Side-chain substitutions in a minibinder against a bacterial DUF1330 protein

The target is a DUF1330 domain-containing protein from bacteria.

Target sequence: MLTNQIHPTPEQLAQLQTYPKNTPLVMVNILKFKNQTSSGESGAAVYAQYLKNAQPFVEKSGAKLLWRGQVHTTLIGNENHQAQLIFLVEYPSVDHFFAMVSNPDYQKIATDRTLALEFGGLIACKTVQ

Starting binder sequence: DELTYKVRSEEPALYQLMIILFQLAKKVGNPKSVSIKEEIDKDGNIIYYVTIKGKNVEKKYKIRFKII

Backbone model:
Amino acid sequence: MLTNQIHPTPEQLAQLQTYPKNTPLVMVNILKFKNQTSSGESGAAVYAQYLKNAQPFVEKSGAKLLWRGQVHTTLIGNENHQAQLIFLVEYPSVDHFFAMVSNPDYQKIATDRTLALEFGGLIACKTVQ
Amino acid sequence: DELTYKVRSEEPALYQLMIILFQLAKKVGNPKSVSIKEEIDKDGNIIYYVTIKGKNVEKKYKIRFKII
């Protein structure tokens, strides 16, 4: 059974389908790494491997890294997930995001993301201004 | 409408569901809502009931994933 800590629920996938067409999509990544994966490597090391292998797919999708930050502390709010890394990736549209994640070649290397993460939050945002 | 797919486990089923939902929503164009209900049948198949509502249209789908 899949956990919602690193995989969406069917309901969450359905909710994304009403995102406005032809509108840039910012995915907010909020991550906590496993201390040690089943292979004995740290989660952070395995995630770095995933990022390296994913880069051609992310570039092909037209995505841009807007910001990346190492979490220092939560000043206000709940610390339940104890996130360690946050980064924002902008896709030209929700269609560009779906094209990337539905690519079978991407899915093969994305197993390292699943292995690496204790929590892999992904929040779909529309830029306002 | 009823669709059936064979998958090896829940994770491939979720990926395939994502693809299907995107394709169905695209056919409606600008869906105003998409709702989904999950069931497990007596044979262990995962069944999704999807309702997609758009302008002057409502489509309902039954999607079965047979675990092989």

All structures and outcomes described here are predictions from a structural model, plausible but not confirmed by measurement.

What happens when the binder's first helix has tyrosine 15 changed to arginine?

Prediction: The substitution is predicted to be harmless, with no clear gain. Arg15 rests against target Gln107 just as Tyr15 does, which suggests that this contact needs no aromatic ring. The starting design remains the parent, the design from which each variant is made.

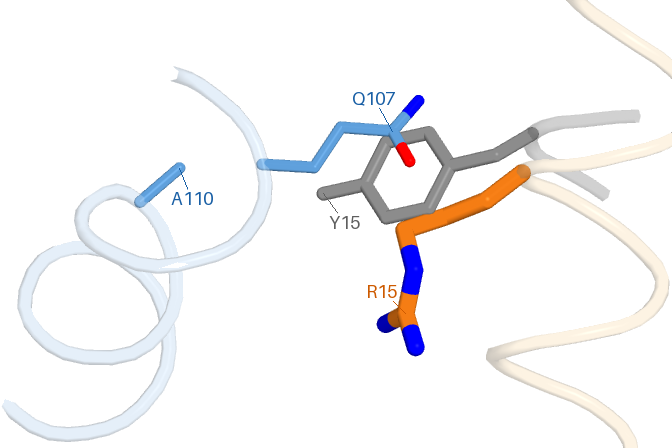
Tyrosine 15 to arginine beside target Gln107 and Ala110, with the old side chain gray, the new one orange and target residues blue. Here and below, any dashes link polar atoms that lie close in one sampled model; the text goes by what most predictions agree on, which may be fewer bonds.

How does glutamate 10 to phenylalanine, in the same helix, affect the binder?

Prediction: It is expected to reduce affinity. Glu10 lies against target Met1 and Leu2 and hydrogen bonds to their backbone. Phe10 makes no lasting target contact, and binder Leu14 loses target Pro8. This end of the target probably favors a hydrogen bond acceptor, which phenylalanine lacks.

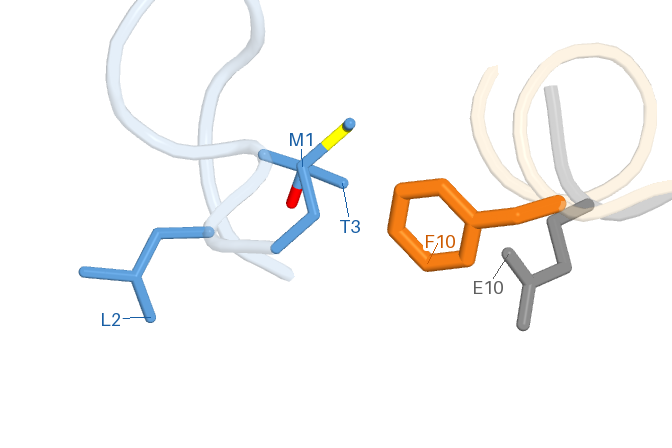
Glutamate 10 to phenylalanine, with target Met1, Leu2 and Thr3.

What follows from leucine 21 to asparagine?

Prediction: This variant is predicted to be harmful. Leu21, farther along the helix, presses against target Leu13 and Gln17, and with Asn21 the binder can no longer be placed reliably. The two side chains are similar in size, so the loss of nonpolar surface is the likely cause.

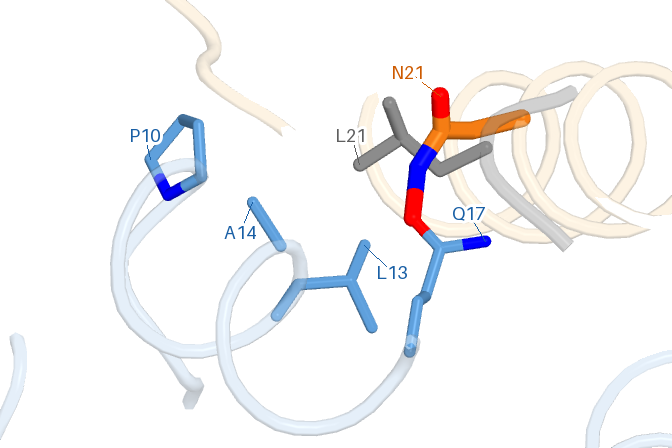
Leucine 21 to asparagine, with target Leu13, Ala14 and Gln17.

What is the effect of combining leucine 21 to tyrosine, lysine 32 to asparagine and isoleucine 36 to methionine?

Prediction: Together they are expected to reduce affinity. Besides changing Leu21, they alter the binder's second strand, where Lys32 grazes target Thr18 and Ile36 covers target Pro10, Glu11 and Ala14. The variant's position on the target is uncertain. Tyrosine may be too bulky for the leucine's place, but its effect is not isolated.

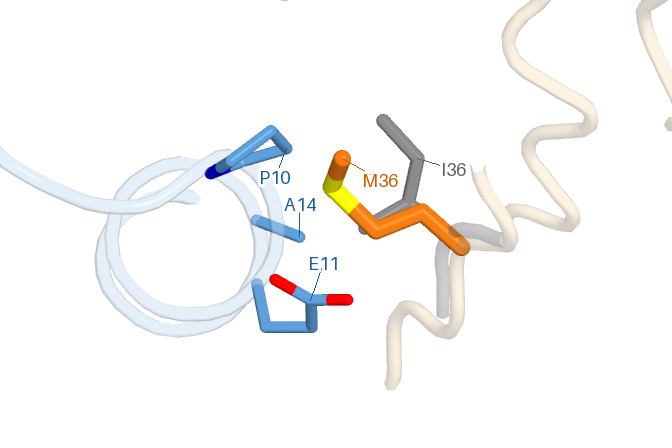
Isoleucine 36 to methionine, overlaid on the parent's pose, with target Pro10, Glu11 and Ala14.

How does a variant with leucine 14 to isoleucine, isoleucine 19 to serine and glycine 29 to tyrosine fare?

Prediction: The combination is predicted to be harmful. In the parent, Leu14 nestles among target Leu2, His7, Pro8 and Leu13, Ile19 meets target Ser102, and the loop residue Gly29 brushes target Lys21. No dependable complex emerges for the variant. Altered branching, lost nonpolar surface or a less flexible loop could each contribute.

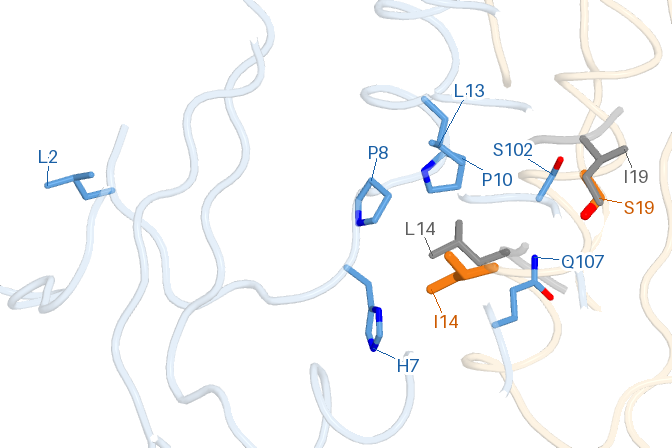
Leucine 14 to isoleucine and isoleucine 19 to serine, with target Leu2, His7, Pro8, Leu13 and Ser102.

What about asparagine 30 to threonine with tyrosine 48 to phenylalanine?

Prediction: The pair is expected to reduce affinity. Asn30, in a binder loop, only grazes target Lys21, and Thr30 skims the target from Thr18 to Lys21. On the third strand, Phe48 keeps the tyrosine's contact with target Pro10. Elsewhere, binder Met18 loses target Phe98 and binder Ile36 loses target Glu11, so the cost may be indirect.

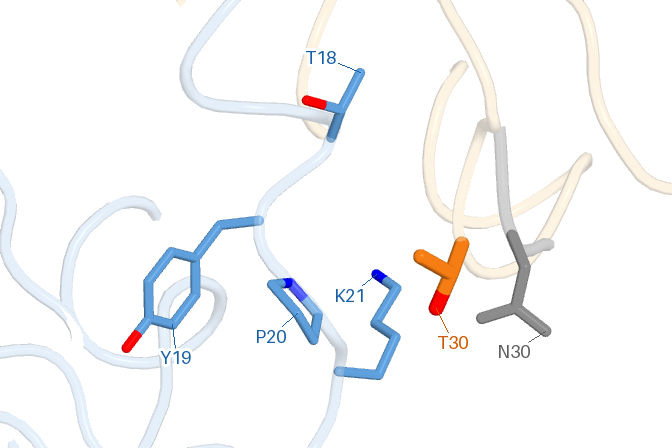
Asparagine 30 to threonine, with target Thr18, Tyr19, Pro20 and Lys21.

What if the helix carries methionine 18 to valine, leucine 21 to threonine and phenylalanine 22 to glutamine?

Prediction: These substitutions are predicted to be harmful as a set. The parent's Met18 reaches target Leu13, Phe98 and Val101, its Leu21 meets target Leu13 and Gln17, and its Phe22 lies on target Asp95 and Phe98. Smaller or more polar replacements probably cover this largely hydrophobic patch poorly, though the variant's placement is too uncertain to show it.

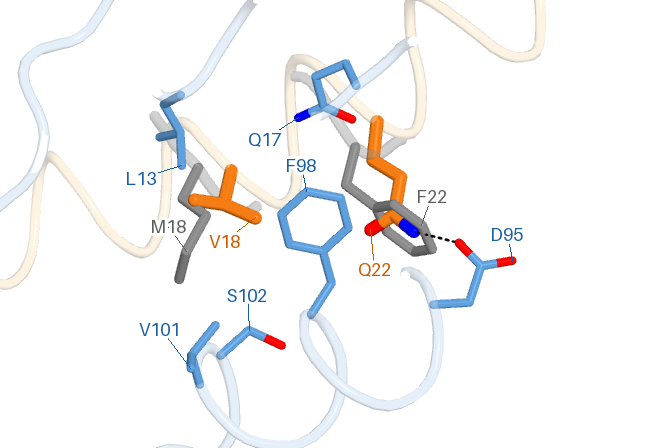
Methionine 18 to valine and phenylalanine 22 to glutamine, with target Leu13, Asp95, Phe98 and Val101.

What results from glutamate 10 to phenylalanine, proline 31 to asparagine and valine 34 to glutamine?

Prediction: This variant is expected to reduce affinity sharply. It has no well-defined place on the target. Phe10 is already unfavorable alone, and the larger drop suggests an added cost from replacing Pro31, which lightly touches target Gln17 and Thr18, or Val34, which sits against target Ala14 and Gln17.

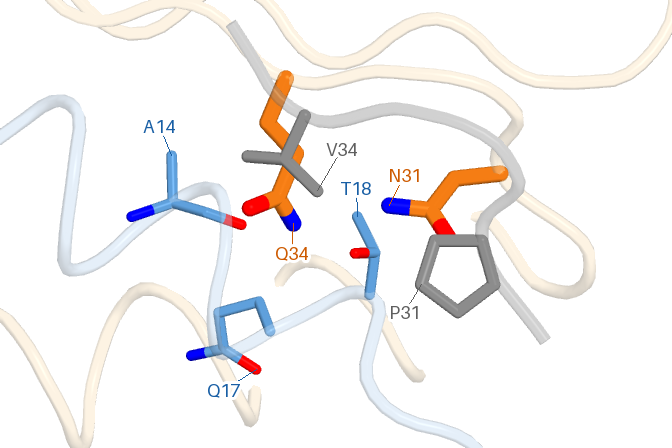
Valine 34 to glutamine and proline 31 to asparagine, with target Ala14, Gln17 and Thr18.

How does the binder respond to glutamate 10 to arginine with leucine 21 to tyrosine?

Prediction: The pair is predicted to be very harmful. No reliable arrangement is found, so the reasons are inferred. Arginine cannot accept hydrogen bonds from the backbone of target Met1 and Leu2 as glutamate can, and tyrosine brings a large ring to the leucine's site beside target Leu13 and Gln17.

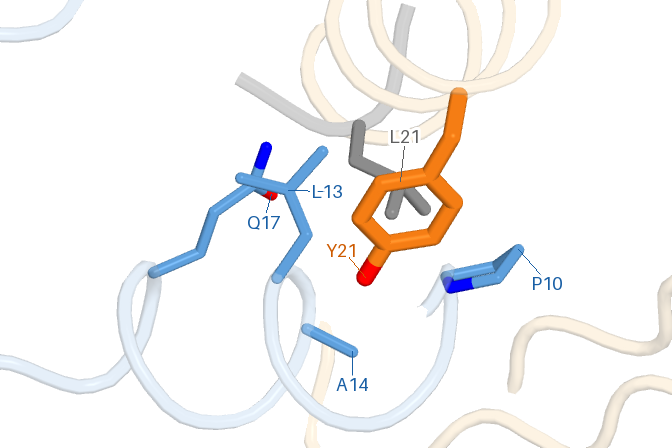
Leucine 21 to tyrosine, with target Leu13, Ala14 and Gln17.

What comes of tyrosine 15 to leucine with isoleucine 36 to alanine?

Prediction: The pair is expected to enhance affinity greatly. Leu15 keeps the contact with target Gln107. Ala36 stays on target Pro10 and trades the isoleucine's packing against target Glu11 and Ala14 for a backbone hydrogen bond to that glutamate. Binder Leu14 gains target Pro10, and binder Leu21 gains target Ala14. A smaller side chain may let the strand settle closer, although neither substitution is tested alone. Both carry forward in the new parent.

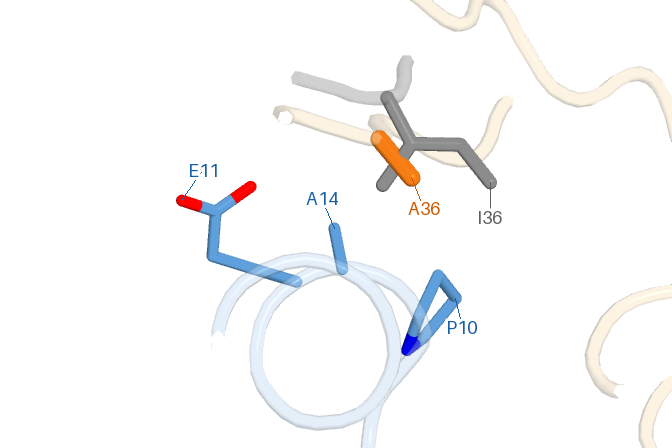
Isoleucine 36 to alanine, with target Pro10, Glu11 and Ala14.

What does phenylalanine 22 to arginine do to this parent?

Prediction: It is predicted to be helpful. Phe22 simply rests on target Asp95 and Phe98. Arg22 still lies against Phe98, but also forms a salt bridge with Asp95 and a hydrogen bond to target Gln17. Binder Lys26 pairs with Asp95 too, while binder Gly29 loses a backbone hydrogen bond to target Lys21. A long chain with a positive tip seems to suit an aromatic ring next to an acid. This variant becomes the parent.

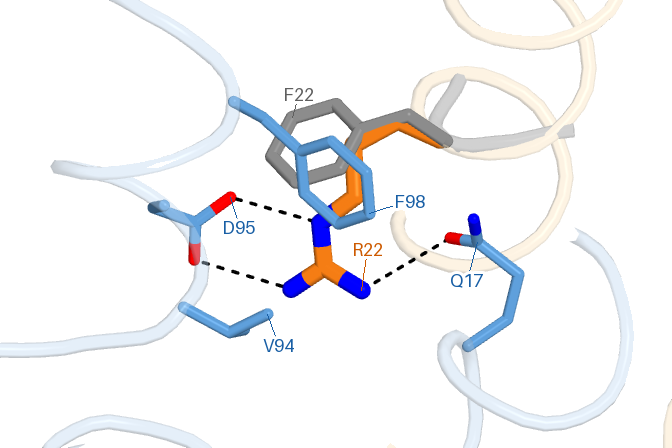
Phenylalanine 22 to arginine, with target Gln17, Asp95 and Phe98.

What is the effect of asparagine 30 to aspartate?

Prediction: Affinity is expected to stay about the same. The loop's Asn30 has only a glancing contact with target Lys21, and Asp30 forms no stable contact despite carrying the opposite charge to that lysine. The parent is kept.

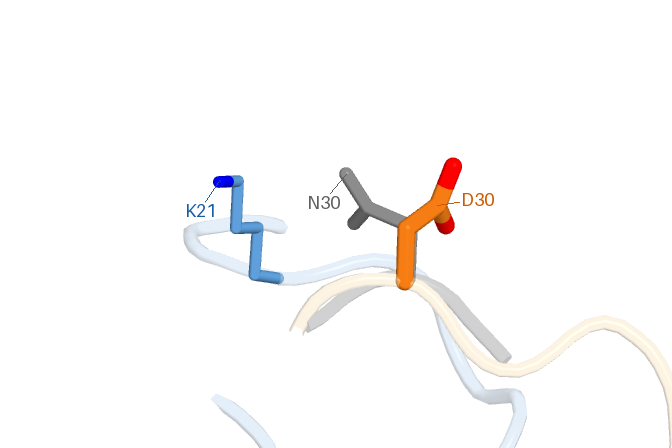
Asparagine 30 to aspartate, with target Lys21.

And if glutamine 16 to lysine accompanies asparagine 30 to aspartate?

Prediction: This pairing is predicted to be harmful. Neither new side chain holds on to the target, nor does the original Gln16, yet binder Glu10 loses its hydrogen bonds to target Met1 and Leu2. Since Asp30 alone is neutral, Lys16 is implicated, but the contacts do not explain how it acts.

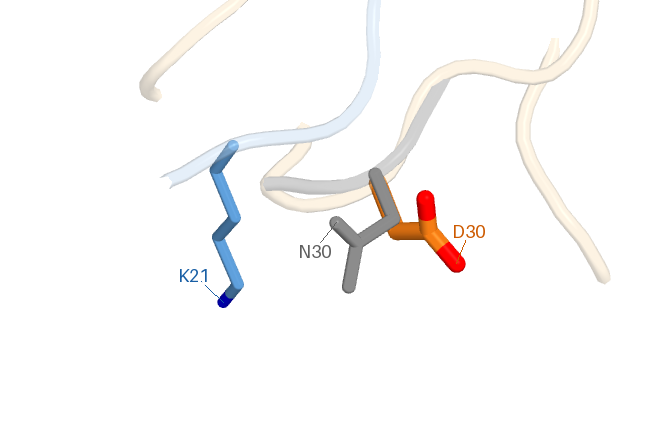
The asparagine 30 to aspartate substitution of this pair, with target Lys21.

What happens with arginine 22 to glycine and glutamate 38 to serine?

Prediction: They are expected to reduce affinity severely. Glycine removes the side chain that engages target Gln17, Asp95 and Phe98, and it tends to destabilize helices. Binder Glu38 only skirts target Met1 and Pro10, so Gly22 is the likelier cause, though the variant cannot be positioned well enough to tell.

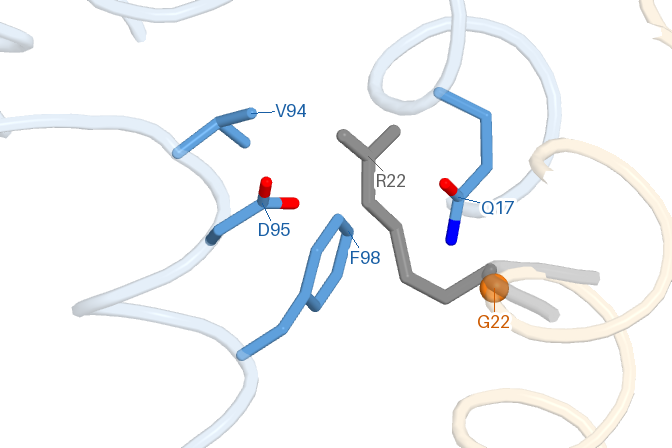
Arginine 22 to glycine, with target Gln17, Asp95 and Phe98.

How do leucine 17 to phenylalanine, asparagine 30 to aspartate and phenylalanine 65 to methionine act together?

Prediction: They are expected to enhance affinity. Leu17 reaches only target Pro10, whereas Phe17 spans target Pro10 and Leu13. Binder Glu38 also settles against Pro10, while binder Leu14 loses it. Neither Asp30 nor Met65, on the fourth strand, contacts the target consistently. The ring's broader nonpolar surface is a plausible reason, but an effect of Met65 on the fold cannot be excluded. All three pass into the new parent.

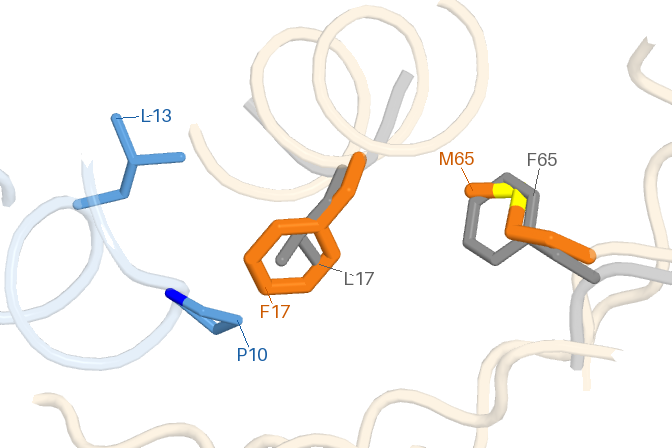
Leucine 17 to phenylalanine and phenylalanine 65 to methionine, with target Pro10 and Leu13.

What follows from glutamate 10 to valine with leucine 21 to threonine?

Prediction: The variant is predicted to be harmful. Val10 touches target Leu2 but gives up the packing and hydrogen bond with target Met1. Thr21 keeps target Gln17 but no longer reaches target Leu13 or Ala14. Other helix contacts shift, with both gains and losses. Both new side chains appear too short for their sites.

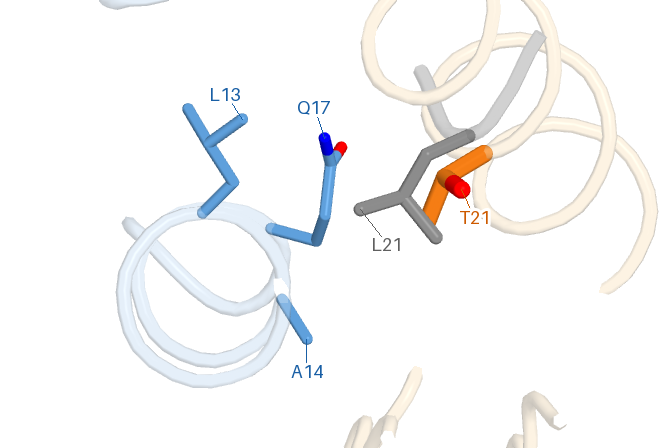
Leucine 21 to threonine, with target Leu13, Ala14 and Gln17.

What about isoleucine 19 to arginine with arginine 22 to tyrosine?

Prediction: This combination is predicted to be strongly harmful. Arg19 keeps target Ser102, adds target Pro104 and hydrogen bonds to target Gln107. Tyr22, however, retains only target Phe98, losing the salt bridge to target Asp95 and the hydrogen bond to target Gln17. Binder Glu10 also lets go of target Met1 and Leu2. These losses apparently outweigh the new contacts.

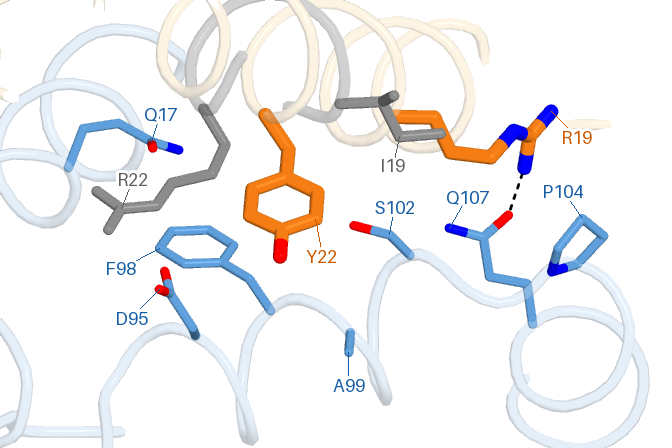
Arginine 22 to tyrosine and isoleucine 19 to arginine, with target Gln17, Asp95, Phe98, Ser102, Pro104 and Gln107.

What does lysine 37 to methionine do in the binder's second strand?

Prediction: It is expected to reduce affinity. Lys37 scarcely reaches target Pro10, and Met37 has no persistent target contact. Binder Glu10 again loses target Met1 and Leu2, which may matter, but the local contacts give no reason for this distant change. The parent stands.

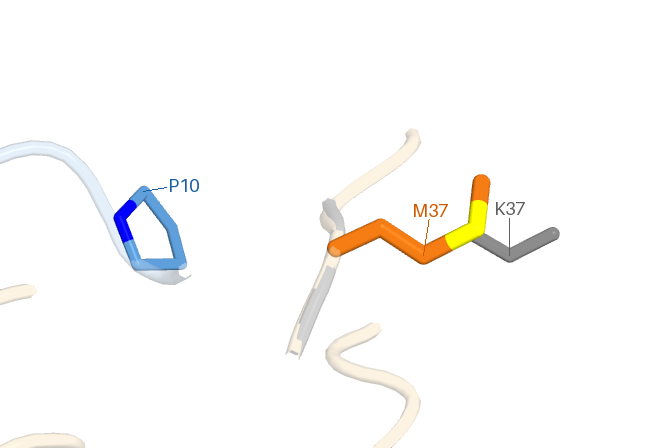
Lysine 37 to methionine, with target Pro10.

The best design overall carries tyrosine 15 to leucine, leucine 17 to phenylalanine, phenylalanine 22 to arginine, asparagine 30 to aspartate, isoleucine 36 to alanine and phenylalanine 65 to methionine. It is predicted to bind far better than the starting design, and its interface is modelled with confidence.

Final binder sequence: DELTYKVRSEEPALLQFMIILRQLAKKVGDPKSVSAKEEIDKDGNIIYYVTIKGKNVEKKYKIRMKII

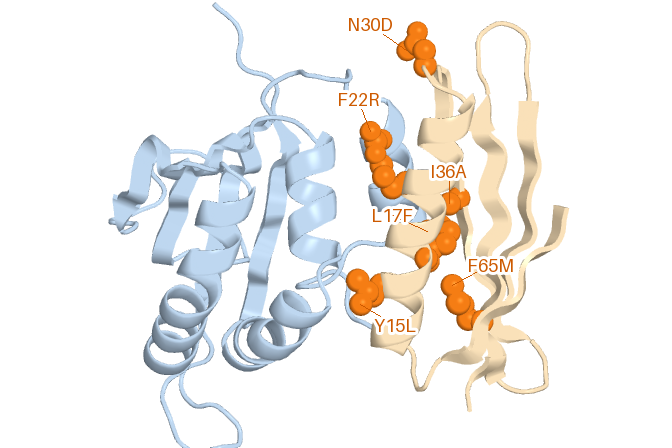
The whole final complex, with the target pale blue, the binder pale orange and side chains that differ from the start as orange spheres.

Against this target, the predictions favor a helix with a nonpolar face. Binder Leu14, Phe17, Met18 and Leu21 gather around target Leu13, with Met18 extending to target Phe98 and Val101. Position 21 does best with leucine, as every variant with a polar or aromatic residue there fares worse. Polar anchors flank this face: glutamate at binder position 10 accepts a hydrogen bond from the target's N-terminal backbone, and arginine at 22 engages target Gln17, Asp95 and Phe98, with binder Lys26 also pairing with Asp95.

On the binder's second strand, the predictions favor keeping Val34 and placing a small alanine at 36, the latter tested together with leucine at 15. They disfavor replacing Glu10, giving up Arg22, and making the helix face smaller or more polar. Even peripheral substitutions, such as those at binder positions 16 and 37, call for care, because they can come with the predicted loss of the Glu10 anchor.